Nanobody Substitutions Against a DUF960 Protein

The surface this nanobody covers is a largely hydrophobic patch, edged with charged side chains, where a helix lies beside a set of strands. It belongs to a DUF960 domain-containing protein from Oscillospiraceae. All structures and changes in binding described here are computed, and none has been checked by measurement.

Target sequence: MFHDPQYMTTKFINKIPYLIQLLLFQMIDSLKIKSDVDYLQIFILSVETHDGKTFQKIVHSQEQPPKSKTYLIPYPSPVTAKVYTIDDKDHYTFLLAEEY

Starting nanobody: EVQLVESGGGLVEAGGSLRLSCVASGLTSDIDVMAWFRQVPGQEREFVSHILVDFNFTYYADSVKGRFTISRDNAKNAMYLQMNELKPDDTAVYYCAAVEADEVAWLYESSYKFWGQGTQVTVSS

Predicted structure:
């Protein structure tokens, strides 16, 4: 899964900071060599502050089989968003969950 | 269990360069983040840099930006710290650290589960 051409919606591009987009692309790219990959990948983006420093929290998960990893990235302009990455056999797409 | 072994420390003149290495062994498949910390005697360990192992995504402390480069060798389970333009203030014991990406802030010593024994870097003026 996730071997085909990559697409992104305009809303995803406009909402998600470019550096965070690149990180999400690499997280999906890392799935190409793994087993038990769901066609729907879920990214929950939220904001955390620790000791006056701002972080982008990213919870990367899938439902079947259930898997979840949490990343807390130092970043000055984090966003709150829910992102799906969906494999449609001949391409895969990054979109905001509200678009689904 | 994960074991981390640092190497490459030594004595260097100000303005010089060193390359530190950290080799991970044992049950390393779940390690998501590796980092360098440093410690001057009598002080707390200070964050230097981290790398997300699978993504080559890096972050640096302000004090070392533009002078230090963290990198990873995918085949060797190794992490490196290229230290250029060294200053006497960079003198410290440098520690390699590692952790799984489960709900941790990677700037803090308390977030890391596995640690090396350290390698001394001494920068003379």
């Amino acid at each position: 899964m996730f071997h085909d051409p990559q697409y992104m919606t305009t809303k995803f591009i406009n909402k998600i900071p470019y550096l965070i987009q690149l990180l999400l692309f690499q997280m999906i790219d890392s799935l190409k060599i793994k087993s038990d990959v769901d066609y729907l990948q879920i990214f929950i983006l939220s904001v955390e502050t620790h000791d006056g420093k701002t972080f982008q929290k990213i919870v990367h998960s899938q439902e079947q089989p259930p898997k979840s990893k949490t990343y807390l990235i130092p970043y000055p302009s984090p966003v709150t968003a829910k992102v799906y990455t969906i494999d449609d056999k001949d391409h895969y797409t990054f979109l905001l969950a509200e678009e689904y | 269990e994960v074991q981390l072994v640092e190497s490459g420390g030594g004595l260097v003149e100000a303005g010089g360069s060193l390359r530190l290495s950290c080799v991970a062994s044992g049950l390393t498949s779940d390690i998501d983040v590796m980092a360098w910390f440093r410690q001057v005697p009598g002080q707390e360990r200070e964050f230097v840099s981290h790398i997300l192992v699978d993504f080559n995504f890096t972050y640096y402390a302000d004090s070392v930006k533009g002078r230090f480069t963290i990198s990873r060798d995918n085949a060797k389970n190794a992490m490196y710290l290229q230290m250029n333009e060294l200053k006497p203030d960079d003198t410290a014991v440098y520690y390699c650290a590692a952790v799984e990406a489960d709900e941790v802030a990677w700037l803090y010593e308390s977030s890391y589960k596995f640690w090396g024994q350290g390698t001394q870097v001494t920068v003379s003026s």

Numbering runs sequentially along each chain, not by an antibody scheme. Residues belong to the binder unless marked as the target's. Each mutant is made from, and compared with, the best design so far, initially the starting nanobody.

1. Tyr59 in CDR2 rests on target Pro74, while in CDR3 Glu103 meets target Thr70 and Val104 grazes target Leu72. Is Tyr59Arg/Glu103Pro/Val104Ala predicted to bind more weakly or more strongly? Result: The prediction is weaker binding. No reliable binding arrangement emerges. Losing the tyrosine ring or constraining CDR3 with proline could be responsible, but the substitutions cannot be separated.

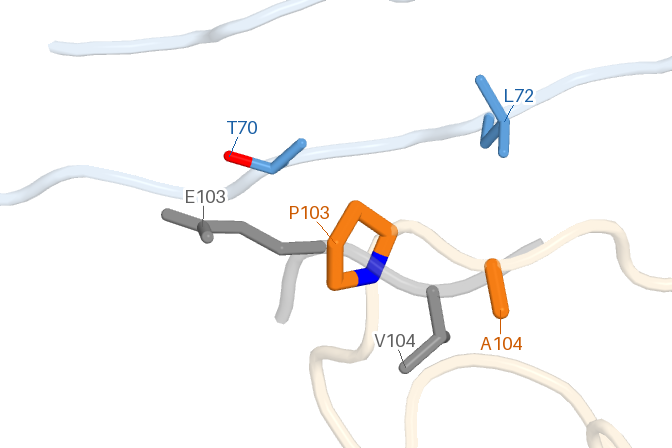
Glu103Pro and Val104Ala near target Thr70 and Leu72, with old side chains gray, new ones orange and target residues blue. Throughout, dashed lines are the polar contacts of just the one model drawn; the text counts only contacts that most of the models share.

2. Phe55 in CDR2 sits against Leu23, Gln26 and Met27 of the target helix and Tyr71 of a target strand. Does Phe55Met improve predicted affinity? Result: No, predicted affinity is poorer. The mutant cannot be placed with confidence. Methionine is hydrophobic too, but may be too flexible to replace a flat ring.

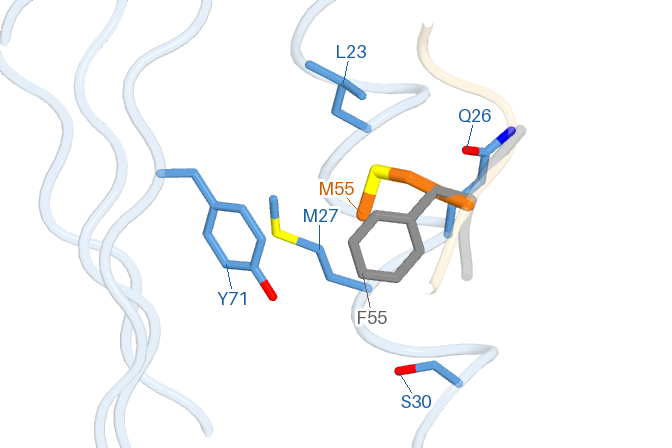
Phe55Met with target Leu23, Gln26, Met27 and Tyr71.

3. Ala101 in CDR3 lies against target Tyr71. Is Ala101Arg expected to make the binder stickier? Result: No, it is predicted to be less sticky. Its position on the target is uncertain; a long, charged side chain may not fit where a methyl group does.

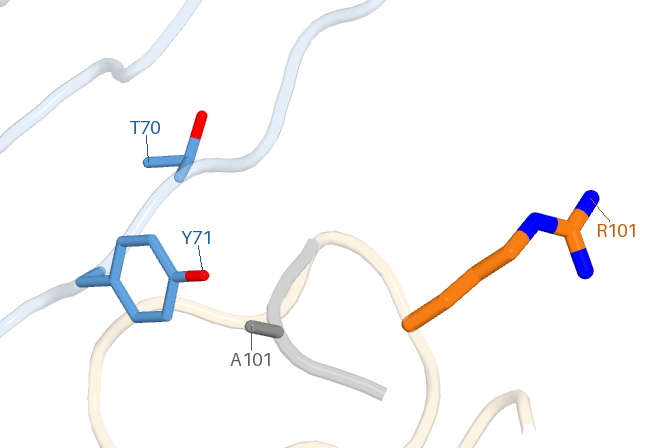
Ala101Arg laid onto the earlier design's pose, near target Thr70 and Tyr71.

4. Phe57 in CDR2 touches target Leu19, Leu23 and Ile73. Is Phe57Ile worth synthesizing, judging by predicted binding? Result: No, it is predicted to bind worse. No dependable complex emerges, and the smaller, branched side chain may cover this nonpolar patch less well.

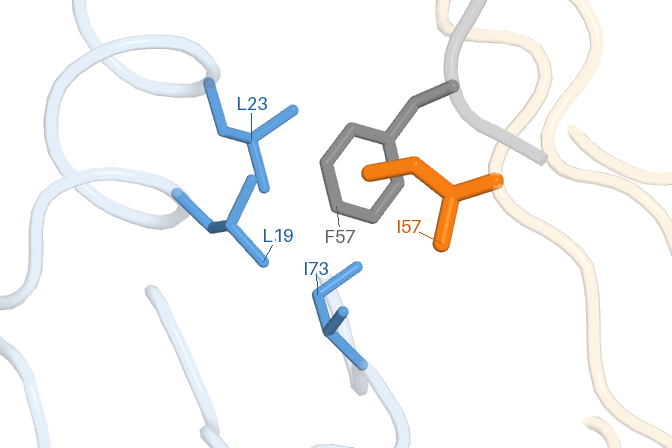
Phe57Ile with target Leu19, Leu23 and Ile73.

5. His50 in CDR2 contacts target Pro74. In CDR3, Tyr108 leans on target Asp51, and Glu109 has no lasting partner. How does His50Gly/Tyr108Arg/Glu109Ala alter the interaction? Result: The modelled interaction is greatly enhanced, and all three substitutions are carried forward. Arg108 forms a salt bridge with target Asp51, while Gly50 and Ala109 make no stable contact. Trp106 leaves target Tyr71, meets target Pro74 and hydrogen-bonds to the target Leu72 backbone, and Leu52 reaches target Leu23. Charge pairing and room for the tryptophan may both help, though no substitution is tested alone.

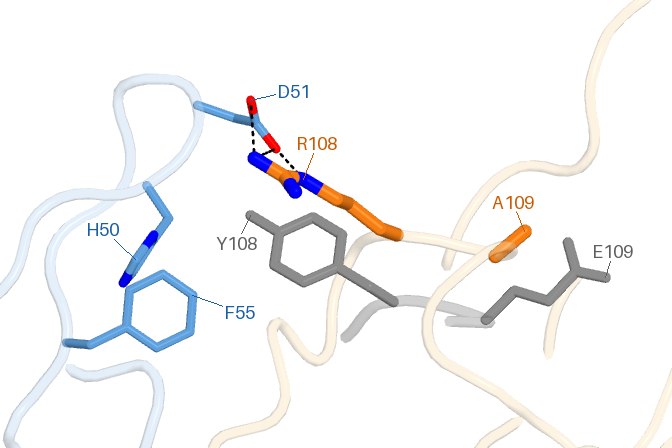
Tyr108Arg and Glu109Ala near target His50, Asp51 and Phe55.

6. Phe55 still bridges the target helix and target Tyr71. What is the expected effect of Phe55Ser? Result: It is expected to diminish binding greatly. The binder has no clear placement, plausibly because small, polar serine leaves the hydrophobic site unfilled.

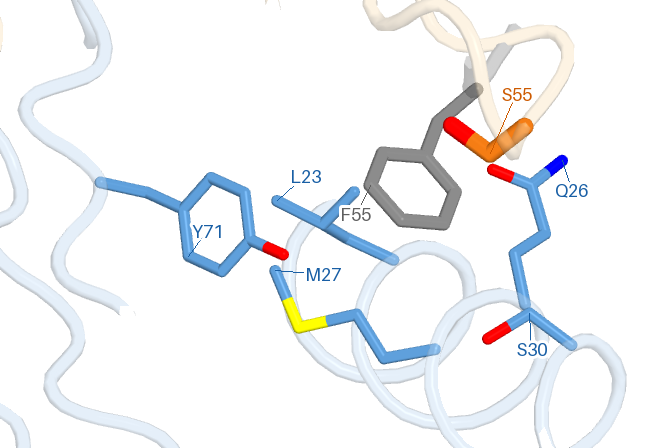
Phe55Ser with target Leu23, Gln26, Met27 and Tyr71.

7. The backbone of Asn56 in CDR2 hydrogen-bonds to target Gln26, Tyr59 rests on target Pro74, and Val104 brushes target Leu72. Would Asn56Thr/Tyr59Phe/Val104Thr be expected to bind more weakly or more strongly? Result: Probably neither; predicted binding is roughly equal, and the mutant is not kept. Thr56 retains the backbone bond and adds hydrogen bonding and packing with target Gln26, while Phe59 and Thr104 preserve the old contacts. The extra contacts bring no evident net gain.

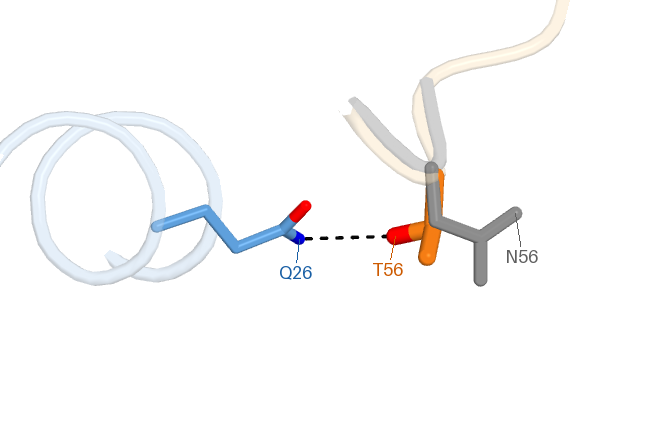
Asn56Thr beside target Gln26.

8. Leu52 in CDR2 touches target Leu23 and Ile73, Tyr59 touches target Pro74, and Leu107 in CDR3 touches target Lys53, Phe55 and Pro74. Does Leu52Tyr/Tyr59Phe/Leu107Asp improve computed affinity? Result: No, computed affinity is poorer. Tyr52 meets target Tyr71 and Ile73 and hydrogen-bonds to the target Leu72 backbone, and Asp54 pairs with target Lys69. However, Phe59 and Asp107 fall out of contact. Replacing leucine with a charge beside nonpolar residues is one possible cause.

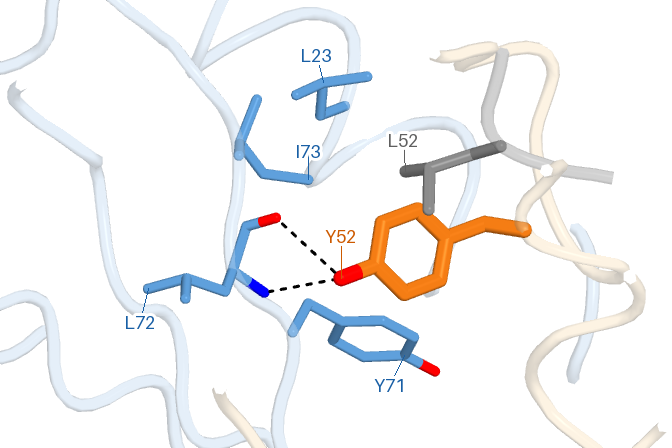
Leu52Tyr with target Leu23, Tyr71, Leu72 and Ile73.

9. Phe57 now rests on target Ile73. Is Phe57Leu expected to make the binder stickier? Result: No, it is predicted to be far less sticky. Leu57 actually reaches target Leu19, Leu23 and Ile73, so its own contacts do not explain the drop. Leu52 loses target Leu23 and Asn56 loses its backbone bond to target Gln26, suggesting that the ring helps seat CDR2.

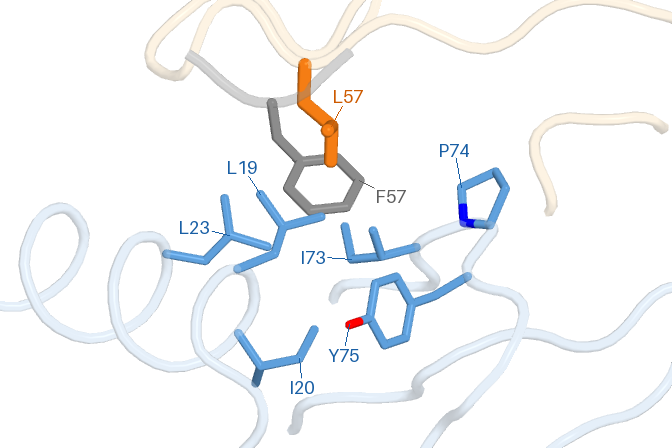
Phe57Leu with target Leu19, Leu23 and Ile73.

10. Asp32 in CDR1 forms a salt bridge with target Lys69, Leu52 contacts target Leu23 and Ile73, and Tyr59 contacts target Pro74. Is Asp32Glu/Leu52Val/Tyr59Phe worth synthesizing? Result: No, it is predicted to bind far worse. No trustworthy complex emerges. Since mutant 7 tolerates Phe59, suspicion falls on the longer acid or the shorter valine.

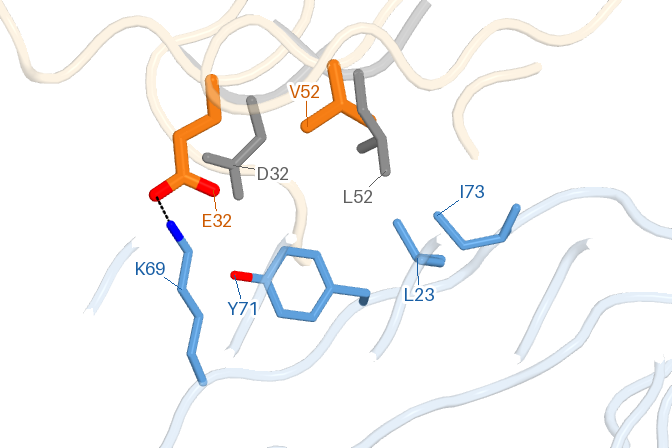
Asp32Glu and Leu52Val with target Leu23, Lys69, Tyr71 and Ile73.

11. Ala105 in CDR3 has no persistent target contact in the best design so far. How does Ala105Val alter the interaction? Result: The modelled interaction is greatly enhanced, and Val105 is carried forward. Valine reaches target His50, and Leu52 gains contact with target Tyr71. The added methyl groups probably fill space that alanine leaves open.

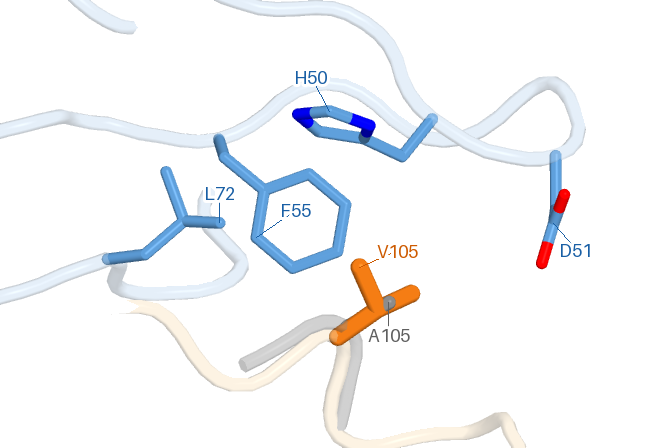
Ala105Val near target His50, Asp51, Phe55 and Leu72.

12. Phe55 remains against target Leu23, Gln26, Met27 and Tyr71. What is the expected effect of Phe55Ile? Result: It is expected to diminish binding greatly. Ile55 touches the same residues and Asp54 gains a salt bridge with target Lys69, so the contacts do not account for the loss. Together with methionine and serine, this suggests that the site prefers the ring's size and shape.

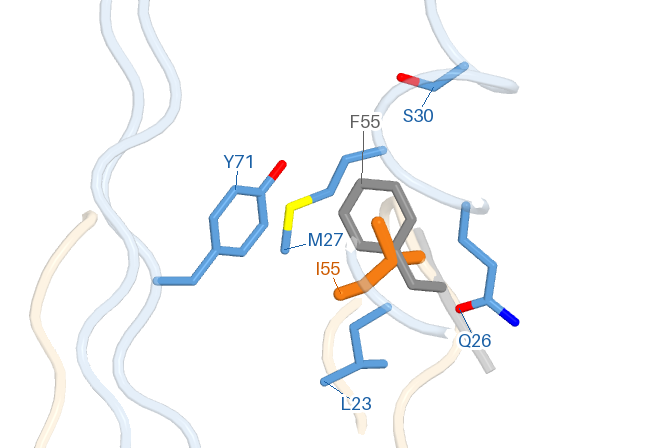
Phe55Ile with target Leu23, Gln26, Met27 and Tyr71.

13. Phe57 now lies against target Leu23 and Ile73. Is Phe57Ser predicted to bind more weakly or more strongly? Result: The prediction is much weaker binding. The binder's placement becomes uncertain, perhaps because serine offers these greasy side chains little surface.

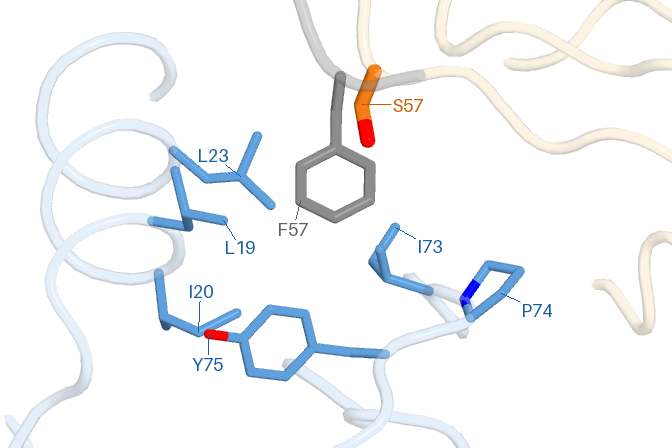
Phe57Ser with target Leu19, Leu23 and Ile73.

14. Starting again from Phe57 against target Leu23 and Ile73, does Phe57Glu improve predicted affinity? Result: No, predicted affinity is far poorer. No convincing complex emerges. Burying a carboxylate here is probably costly, on top of losing the ring that every replacement at this position lacks.

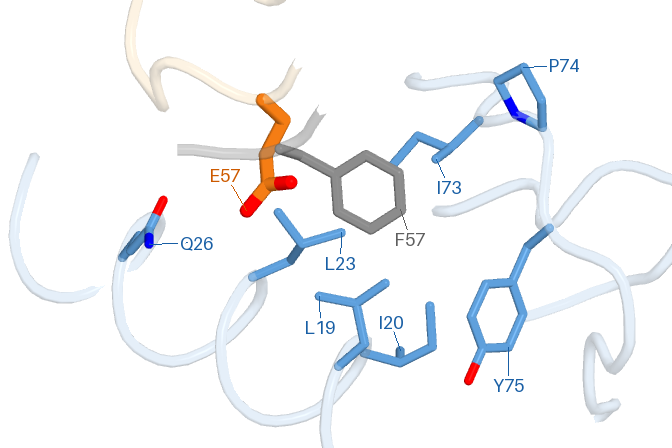
Phe57Glu with target Leu19, Leu23, Gln26 and Ile73.

15. Asp102 in CDR3 only skims the target strand from Lys69 to Leu72. Is Asp102Thr expected to make the binder stickier? Result: Yes, it is predicted to be stickier, and Thr102 is carried forward. It nestles against target Lys69 and Tyr71, hydrogen-bonds to the target Thr70 backbone, and pairs backbone to backbone with target Leu72. Elsewhere, framework Asp62 forms a salt bridge with target Lys53, Val105 reaches target Phe55, and Glu103 escapes the like charge of target Glu48, although Leu52 loses target Ile73. Neutral, strand-favoring threonine probably lets CDR3 lie closer along the strand.

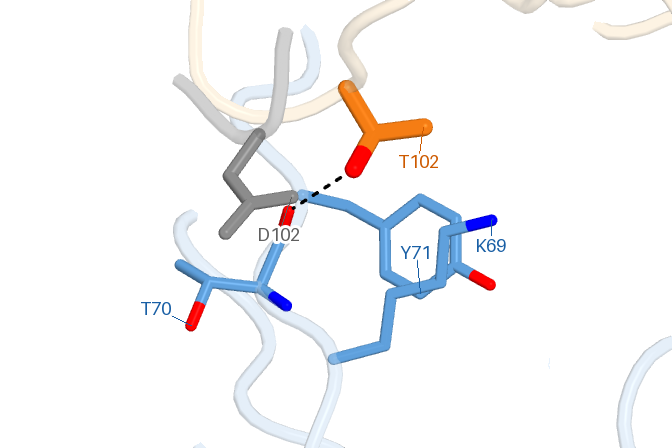
Asp102Thr with target Lys69, Thr70 and Tyr71.

16. Asp32 pairs with target Lys69, Thr102 is bonded along the target strand, and Val104 skims target Leu72. Is Asp32Tyr/Thr102Tyr/Val104Asn worth synthesizing? Result: No, it is predicted to bind far worse. Tyr32 trades the salt bridge for contact with target Tyr71 and a hydrogen bond to the target Leu72 backbone. Tyr102 merely touches target Thr70, and Asn104 remains peripheral. CDR2 regains some contacts, but Asp62 and Glu103 lose their salt bridges to target Lys53 and Lys57. Lost strand pairing and charge pairing may share the blame.

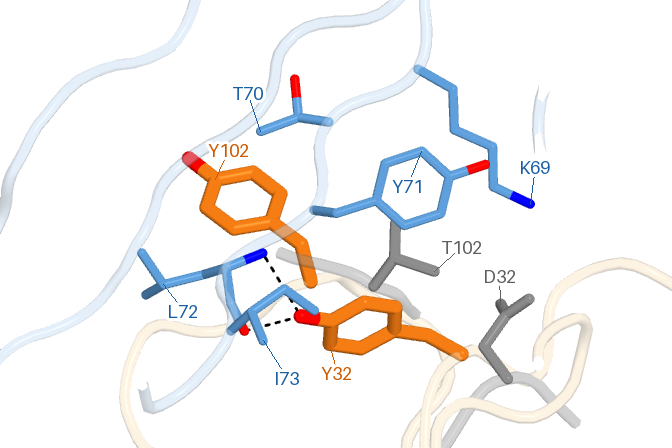
Thr102Tyr and Asp32Tyr along target Lys69 to Ile73.

The best design overall is mutant 15, which carries His50Gly/Asp102Thr/Ala105Val/Tyr108Arg/Glu109Ala. It has a confidently modelled interface and is predicted to bind far better than the starting nanobody.

Final sequence: EVQLVESGGGLVEAGGSLRLSCVASGLTSDIDVMAWFRQVPGQEREFVSGILVDFNFTYYADSVKGRFTISRDNAKNAMYLQMNELKPDDTAVYYCAAVEATEVVWLRASSYKFWGQGTQVTVSS

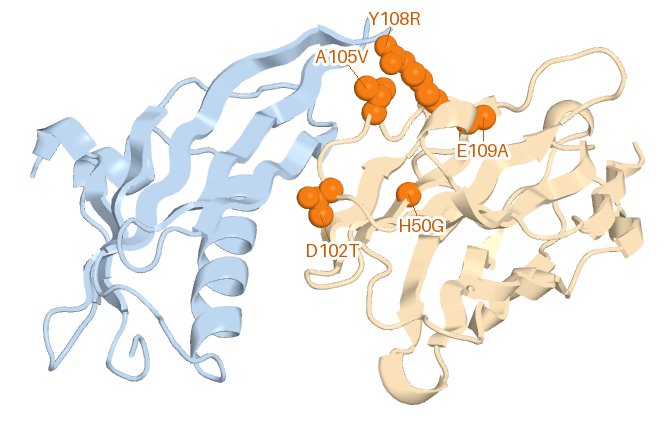
The final complex, with the target pale blue, the binder pale orange and side chains that differ from the start as orange spheres.

For this target, the predictions favor phenylalanine at binder positions 55 and 57, covering the hydrophobic patch around target Leu23, Met27, Tyr71 and Ile73. In CDR3, they favor compact, neutral threonine at 102 along the target strand and valine at 105 against target His50 and Phe55, with Trp106 bonded to the target Leu72 backbone. Complementary charges line the rim: Asp32, Asp62 and Glu103 face target Lys69, Lys53 and Lys57, and Arg108 faces target Asp51. Arg108 is supported only in combination with Gly50 and Ala109.

The predictions argue against aliphatic or polar replacements for either phenylalanine, and against arginine at 101. Less certainly, since the evidence comes from combined substitutions, they discourage tyrosine at 102 and disturbing Asp32, Leu52 or Leu107.